The target is a CSD domain-containing protein.

Target sequence: MPTGTIARLLIDKGFGFIRDESGIEHFFHRSAVRGAVFELLREGQRVEFTSEDSTKGPRAGDVRLIES

Starting nanobody, numbered sequentially along the chain: EVQLVESGGGLVKPGGSLRLSCAASGFTVSNYIMAWFRQAPGKEREFVSAIYRDGSTYYADSVKGRFTISRDNAKNSLYLQMNSLRAEDTAVYYCAALQSPSGTPGGPPELVWGQGTLVTVSS

The predicted pose of the binder on its target:
């Protein structure tokens, strides 16, 4: 599974961005969050996710917090 | 066995205050993200507030400035102080903990829920 760090969260708009280990940002909508709920996320947390291309660039799905 | 038991709900007039408690067993509250959610009749469950492992807090805009989340590690409990209550705060309030699944090392955490406590704000 790709991994990354939550780079930006726009909680009141319901979306955010994950920066992967290559430095590429992946958009994610609150509906993609699994296990936890979107409102519990913070910038700087590590996540695993699935990625797909979209017309607006890479999009993340199945976003899950990584337990240390 | 992990359990969360809420208490402190009741009937209160607008402008009043209530303090909700959540007694946790089976885990230490300071080791996990803890949260309050609420569900009004006919609506989806919504986020209210969270307290993170480092003690930092976060609030939904609708409750910011009126509600305060806290924990007491000695009593292994989570609290929600609710002030300046409004009719729209009427809901069942749920305590929640973000847990790692047992037997799945490095697995994704899941929310564990209490059974809820009813808060009614009415003239």
């Amino acid at each position: 599974m790709p991994t990354g760090t939550i780079a930006r969260l726009l909680i009141d708009k319901g979306f955010g961005f994950i920066r992967d280990e290559s430095g590429i940002e992946h958009f994610f909508h609150r509906s993609a969050v699994r296990g936890a709920v979107f409102e519990l996320l913070r910038e700087g947390q590590r996540v695993e996710f699935t990625s797909e291309d979209s017309t607006k660039g890479p999009r993340a799905g199945d976003v899950r917090l990584i337990e240390s | 066995e992990v359990q969360l038991v809420e208490s402190g709900g009741g009937l209160v007039k607008p402008g009043g205050s209530l303090r909700l408690s959540c007694a946790a067993s089976g885990f230490t509250v300071s080791n996990y993200i803890m949260a309050w959610f609420r569900q009004a009749p006919g609506k989806e469950r919504e986020f209210v507030s969270a307290i993170y492992r480092d003690g930092s807090t976060y609030y939904a805009d609708s409750v910011k400035g009126r509600f305060t989340i806290s924990r007491d590690n000695a009593k292994n409990s989570l609290y929600l102080q609710m002030n300046s209550l409004r009719a729209e705060d009427t809901a069942v309030y749920y305590c929640a903990a973000l847990q790692s699944p047992s037997g799945t090392p490095g697995g994704p955490p899941e929310l564990v829920w209490g059974q809820g406590t009813l808060v009614t704000v009415s003239s």

All structures and effects on binding described here are computed predictions, not measurements.

## Design 1: L98→H

Built from the starting nanobody, our first baseline, the L98→H variant is predicted to be the weaker binder. In the baseline, L98 of CDR3 rests against the target's A36, whereas with histidine there the nanobody cannot be placed reliably. A polar ring is probably a poor substitute for leucine against this small, nonpolar loop residue. Leucine stays.

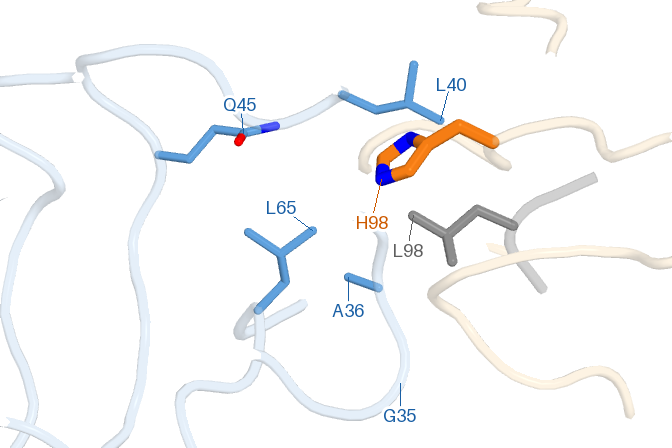
L98→H, with the old side chain in gray, the new one in orange, and target residues G35, A36, L40, Q45 and L65 in blue. Throughout, dashed lines are the polar contacts of just the one model drawn; a bond that most other predictions lack is treated as absent in the text.

## Design 2: Y58→D and G106→L

With Y58→D and G106→L, predicted binding is looser than the baseline's. Y58 in CDR2 lies against the target's I11, while G106 in CDR3 has no consistent partner. The variant has no dependable binding mode. Trading an aromatic ring for a short acid beside isoleucine could cost hydrophobic contact, but the two mutations cannot be judged separately, and neither is kept.

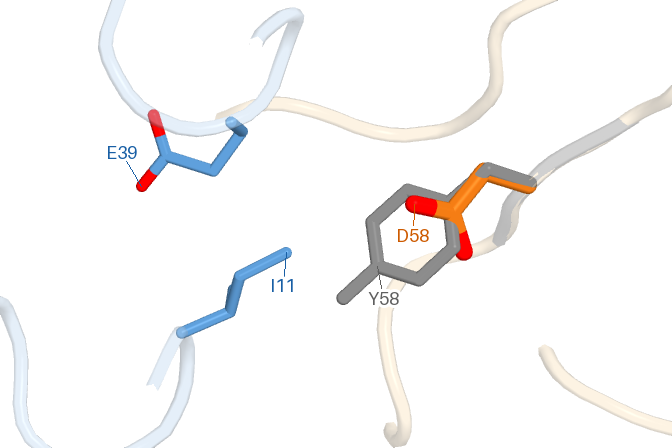
Y58→D, overlaid on the baseline's pose, with target residues I11 and E39.

## Design 3: A50→D

A50→D is predicted to weaken binding. A50 in CDR2 just grazes the target's L40, and with aspartate the arrangement of the complex becomes uncertain. The likely trouble is a charge brought close to a leucine, which offers nothing to replace the water a carboxylate gives up on burial. The baseline stands.

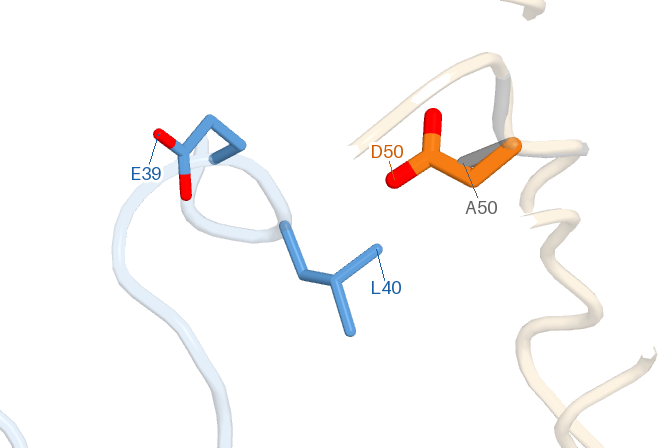
A50→D, overlaid on the baseline's pose, with target residues E39 and L40.

## Design 4: G106→P

The G106→P variant is expected to bind about as well as the baseline. This CDR3 glycine makes no regular contact with the target, so there may be little to lose here. The variant's placement is uncertain, however, and the contacts cannot explain the tie. The mutation is not carried forward.

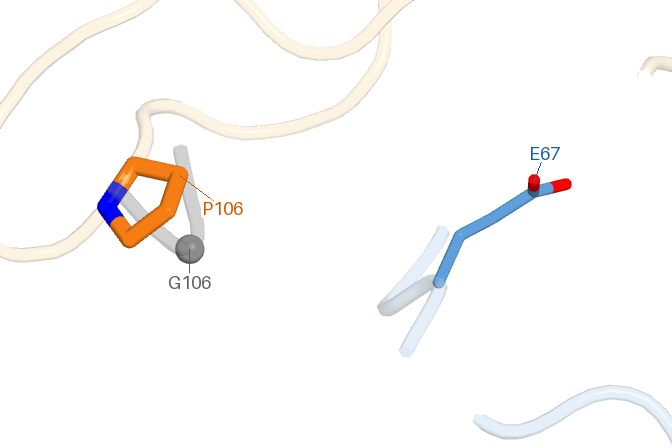
G106→P with target residue E67.

## Design 5: T104→S and P109→F

The modelling suggests that T104→S and P109→F, both in CDR3, together enhance recognition of the target. Position 104 has no stable contact before or after. P109 touches only the target's L65, whereas F109 lies along L65, I66, E67 and S68 and forms a main-chain hydrogen bond with L65. Next door, the binder's E110 gains a salt bridge to the target's R64.

Proline lacks an amide hydrogen and restricts the backbone, so replacing it plausibly lets CDR3 pair with the target's strand. That is an inference, since neither mutation is tested alone. Both enter the new baseline.

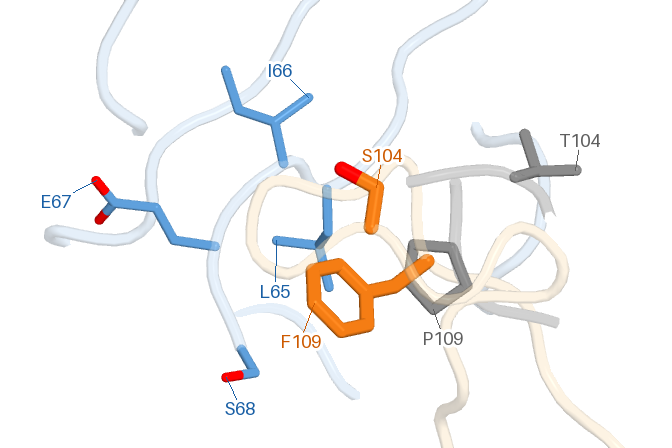
P109→F and T104→S with target residues L65, I66, E67 and S68.

## Design 6: F109→L

Made from that new baseline, the F109→L variant comes out as the stronger binder in the prediction. Leucine preserves the backbone bond to the target's L65 and the packing along L65, I66 and E67, giving up only S68. Elsewhere, framework residue F37 reaches the target's L40, and the target's E67 acquires both a salt bridge from R53 in CDR2 and a backbone hydrogen bond from G106 in CDR3. The smaller side chain may let the surrounding loops settle closer. This becomes the baseline.

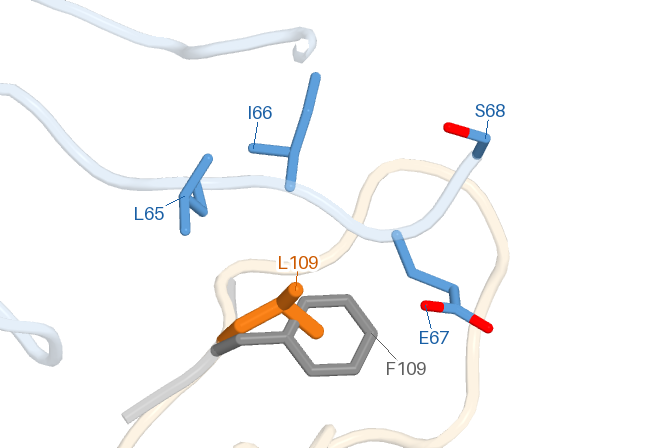
F109→L with target residues L65, I66, E67 and S68.

## Design 7: A35→S, Y52→K, P105→N and L109→F

For A35→S, Y52→K, P105→N and L109→F together, the prediction is far looser binding. In the baseline, A35 of CDR1 brushes the target's L40, P105 brushes its E67, and L109 pairs with its L65. Y52 in CDR2 hydrogen-bonds to the backbone of the target's L40 and leans on its R42.

No reliable complex emerges for the variant. Lysine at 52 is a reasonable suspect, since it removes the ring and puts a positive charge near an arginine, but any of the four could contribute. All are dropped.

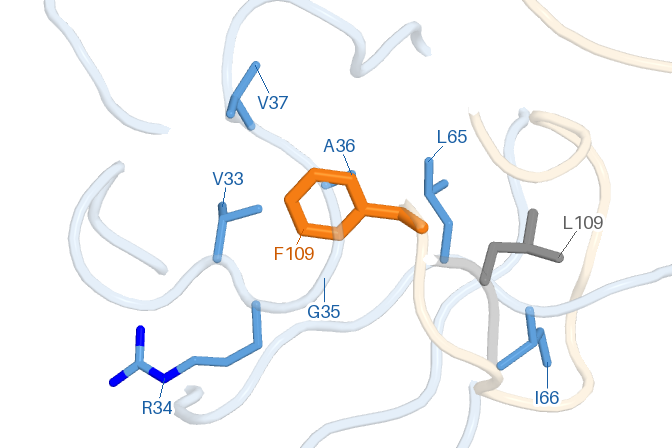
L109→F, overlaid on the baseline's pose, with target residues V33 through V37, L65 and I66.

## Design 8: P108→V

P108→V leaves predicted binding essentially unchanged. The CDR3 proline skims the target's E48, R64, L65 and I66. Valine sits more firmly against E48 and R64, but the binder's L98 loses its contact with the target's A36. The gain and loss may simply cancel, and the baseline keeps proline.

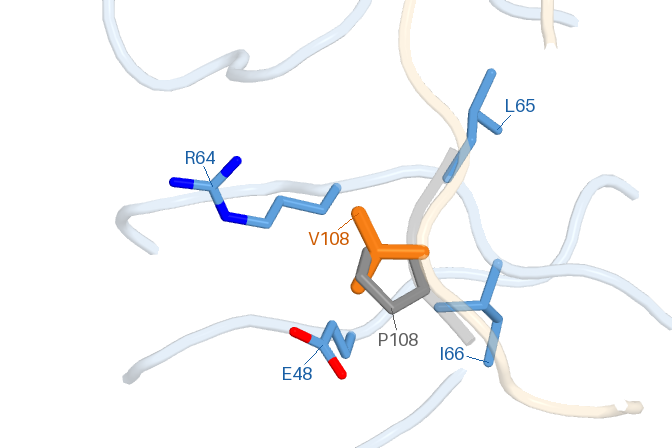
P108→V with target residues E48, R64, L65 and I66.

## Design 9: L111→S

The L111→S variant is expected to bind far worse. L111 in CDR3 does two jobs: its backbone hydrogen-bonds to that of the target's G35, and its side chain covers the target's A36 and L40. With serine, the nanobody has no well-defined position on the target. Serine could in principle make the same backbone bond, which points to the lost hydrophobic bulk as the cause. Leucine is retained.

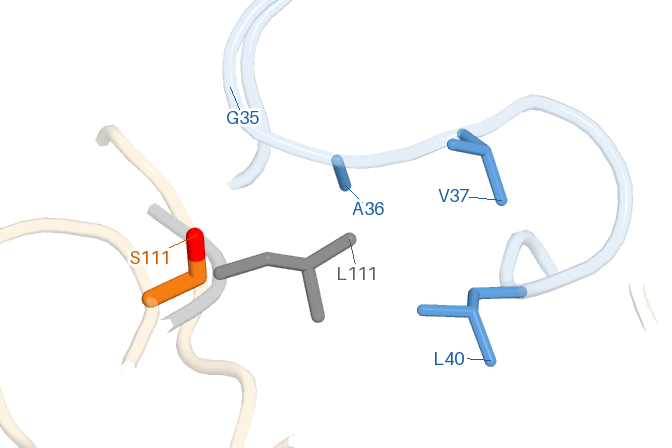
L111→S, overlaid on the baseline's pose, with target residues G35, A36, V37 and L40.

## Design 10: L109→V

The calculation suggests that L109→V hinders recognition of the target. Valine keeps the main-chain bond to the target's L65 and still touches L65 and E67, but it no longer reaches I66. Although β-branched residues generally suit strands, this one seems too short to cover the patch. The baseline is unchanged.

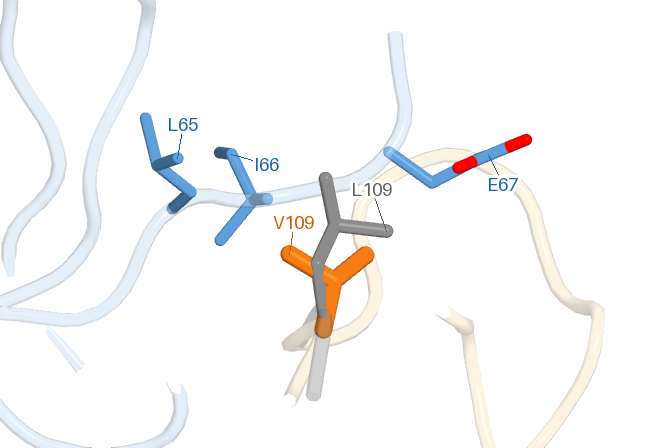
L109→V with target residues L65, I66 and E67.

## Design 11: Q99→I

Set against the baseline, the Q99→I variant is the stronger predicted binder. Neither residue at this CDR3 position makes a lasting contact with the target, so the effect is presumably indirect, perhaps through the shape of the loop.

The binder's Y52 now packs against the target's L40, its D54 forms a salt bridge with R42, and its L98 meets L65. Meanwhile, the binder's F37 loses the target's L40, and R53 loses its salt bridge to E67. This exchange does not clearly account for the improvement. I99 is carried into the new baseline.

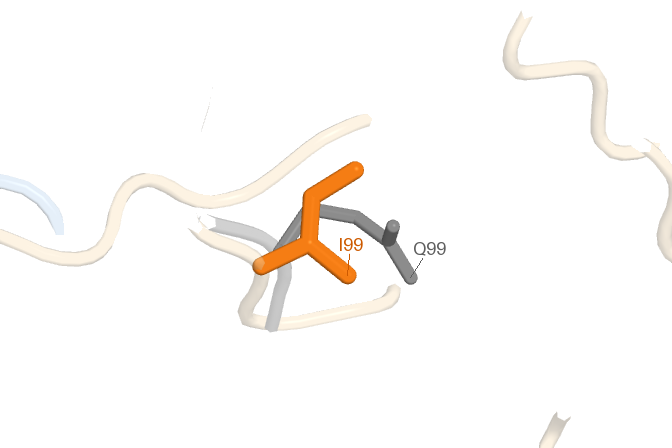
Q99→I, with no target residue near enough to be drawn.

## Design 12: Y58→E, G107→A, P108→V and L109→F

With Y58→E, G107→A, P108→V and L109→F, predicted binding is tighter than the baseline's. Y58 by now only grazes the target's I11 and E39, whereas E58 forms a salt bridge with its R42. The three CDR3 positions keep their target partners: A107 bonds to E67 through the backbone, V108 rests on R64, and F109 pairs with L65 while covering L65 through E67. The binder also recovers the F37 contact with L40 and the R53 salt bridge with E67, and its P105 reaches the target's S68.

The new charge pair at 58 is an attractive explanation, and glutamate may reach where the aspartate of design 2 cannot, but neither acid is tested alone. On an earlier baseline, valine at 108 is neutral, and in design 6 leucine beats phenylalanine at 109, so these need not all be individual gains. All four go forward as the baseline.

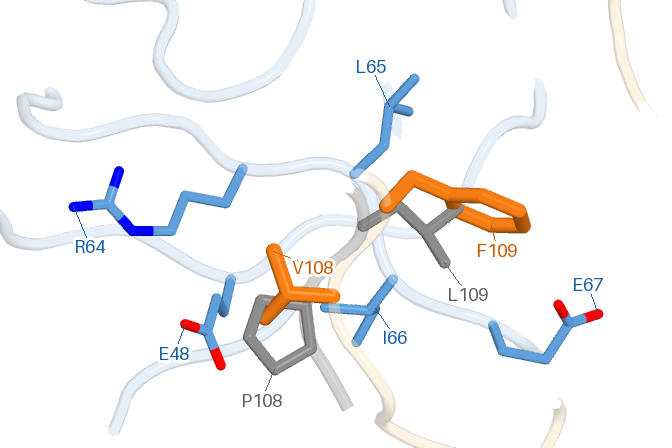
L109→F and P108→V with target residues E48 and R64 through E67.

## Design 13: S56→D, T57→S, G106→P and V108→A

Together, S56→D, T57→S, G106→P and V108→A greatly weaken modelled binding. In the baseline's CDR2, S56 hydrogen-bonds to the target's R42 and T57 lightly touches it. In CDR3, G106 bonds to the backbone of the target's E67 and V108 lies against its R64.

The variant cannot be positioned with confidence. Proline at 106 is tolerated in design 4, but that baseline lacks the bond from 106 to E67, so it could be more disruptive now. The other three mutations may matter as much, and none is kept.

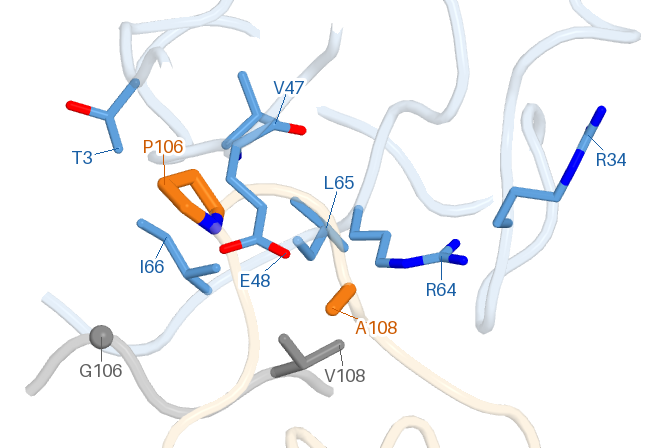
V108→A and G106→P, overlaid on the baseline's pose, with target residues including E48, R64, L65 and I66.

## Design 14: L111→H

The L111→H variant is predicted to bind much worse. In the baseline, leucine covers the target's A36, V37 and L40. Histidine keeps the backbone bond to the target's G35, touches G35 and A36, and even adds a hydrogen bond to the backbone of V37, but the packing against V37 and L40 is gone. Taken with the serine result, this argues that the site needs hydrophobic bulk, for which an extra polar bond is poor compensation. Leucine stays.

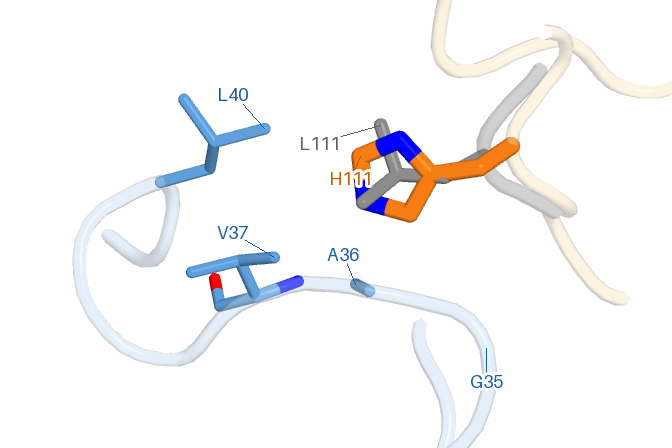
L111→H with target residues G35, A36, V37 and L40.

## Design 15: S100→R and P105→R

The modelling suggests that S100→R and P105→R, both in CDR3, severely hinder recognition. S100 has only a glancing contact with the target's E67, while R100 hydrogen-bonds to the backbone of its I66. R105 gives up the proline's contact with the target's S68 and finds no steady replacement. The binder's V108 gains the target's E48 and I66, and its E110 gains G35, yet both G106 and A107 lose their backbone bonds to the target's E67. The loop appears to trade main-chain pairing for less useful contacts, and both mutations are discarded.

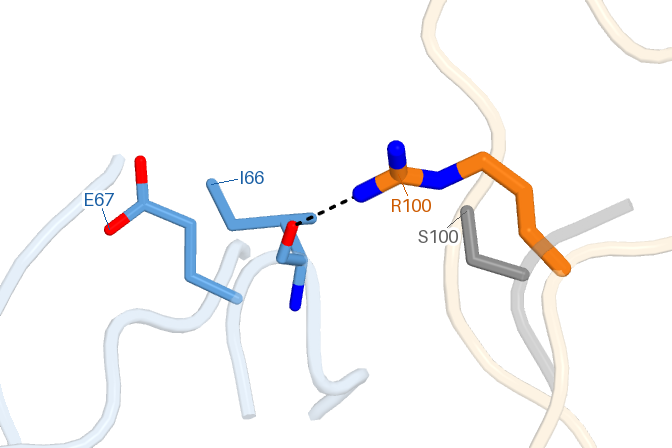
S100→R with target residues I66 and E67.

## Design 16: I33→L, D54→R, G106→S and E110→A

Built from the same baseline, the variant with I33→L, D54→R, G106→S and E110→A is computed to be a far weaker binder. Three of the original residues touch the target only lightly: I33 in CDR1 at L40 and Q45, D54 at R42, and E110 at G35. G106 supplies a backbone bond to the target's E67.

The variant yields no trustworthy complex. Arginine at 54 may repel the target's R42, and serine may disfavor a turn that glycine allows, but the causes cannot be separated. None is adopted.

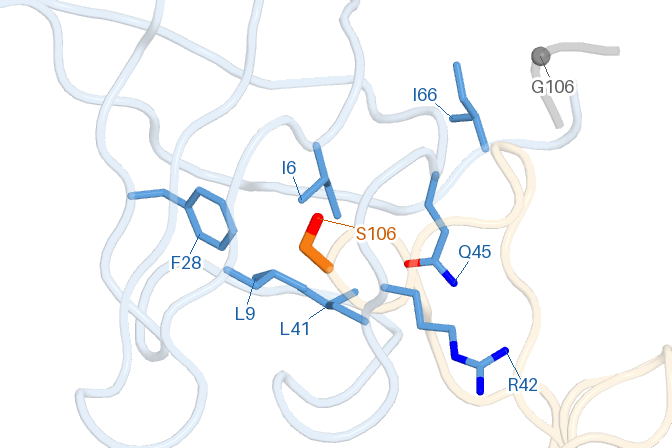
G106→S, overlaid on the baseline's pose, with target residues including L41, R42, Q45 and I66.

## The final design and what the target wants

The best overall is design 12, predicted to bind far better than the starting nanobody, with a confidently modelled interface. It carries Y58→E, Q99→I, T104→S, G107→A, P108→V and P109→F.

Final sequence: EVQLVESGGGLVKPGGSLRLSCAASGFTVSNYIMAWFRQAPGKEREFVSAIYRDGSTEYADSVKGRFTISRDNAKNSLYLQMNSLRAEDTAVYYCAALISPSGSPGAVFELVWGQGTLVTVSS

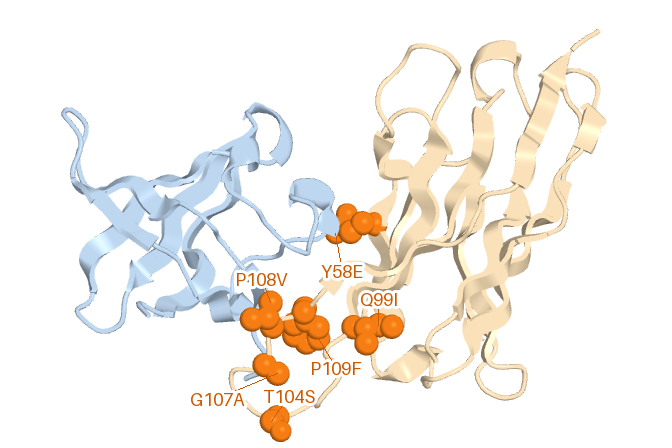
The final complex, with the target in pale blue, the binder in pale orange, and side chains that differ from the start as orange spheres.

The predictions favor a CDR3 that pairs its backbone with the target's C-terminal stretch, with binder positions 106 and 107 bonding to E67 and position 109 to L65. Position 109 does best with a hydrophobic side chain long enough to reach the target's I66. Phenylalanine serves, though leucine beats both it and valine in direct comparisons. Isoleucine is favored over glutamine at 99, apparently for an indirect effect.

On the target's A36, V37 and L40, the predictions favor nonpolar cover from the binder's L111, L98, F37 and F47. Around the target's R42, the favored design places a tyrosine at 52, a hydrogen-bonding serine at 56 and a glutamate at 58, while its R53 pairs with the target's E67.

The changes to avoid, on these predictions, are polar replacements for the leucines at 98 and 111, an acid at 50, and mutations that disturb the backbone pairing of CDR3. Positive charges near the target's R42 also look unfavorable, although that evidence comes only from combined mutations.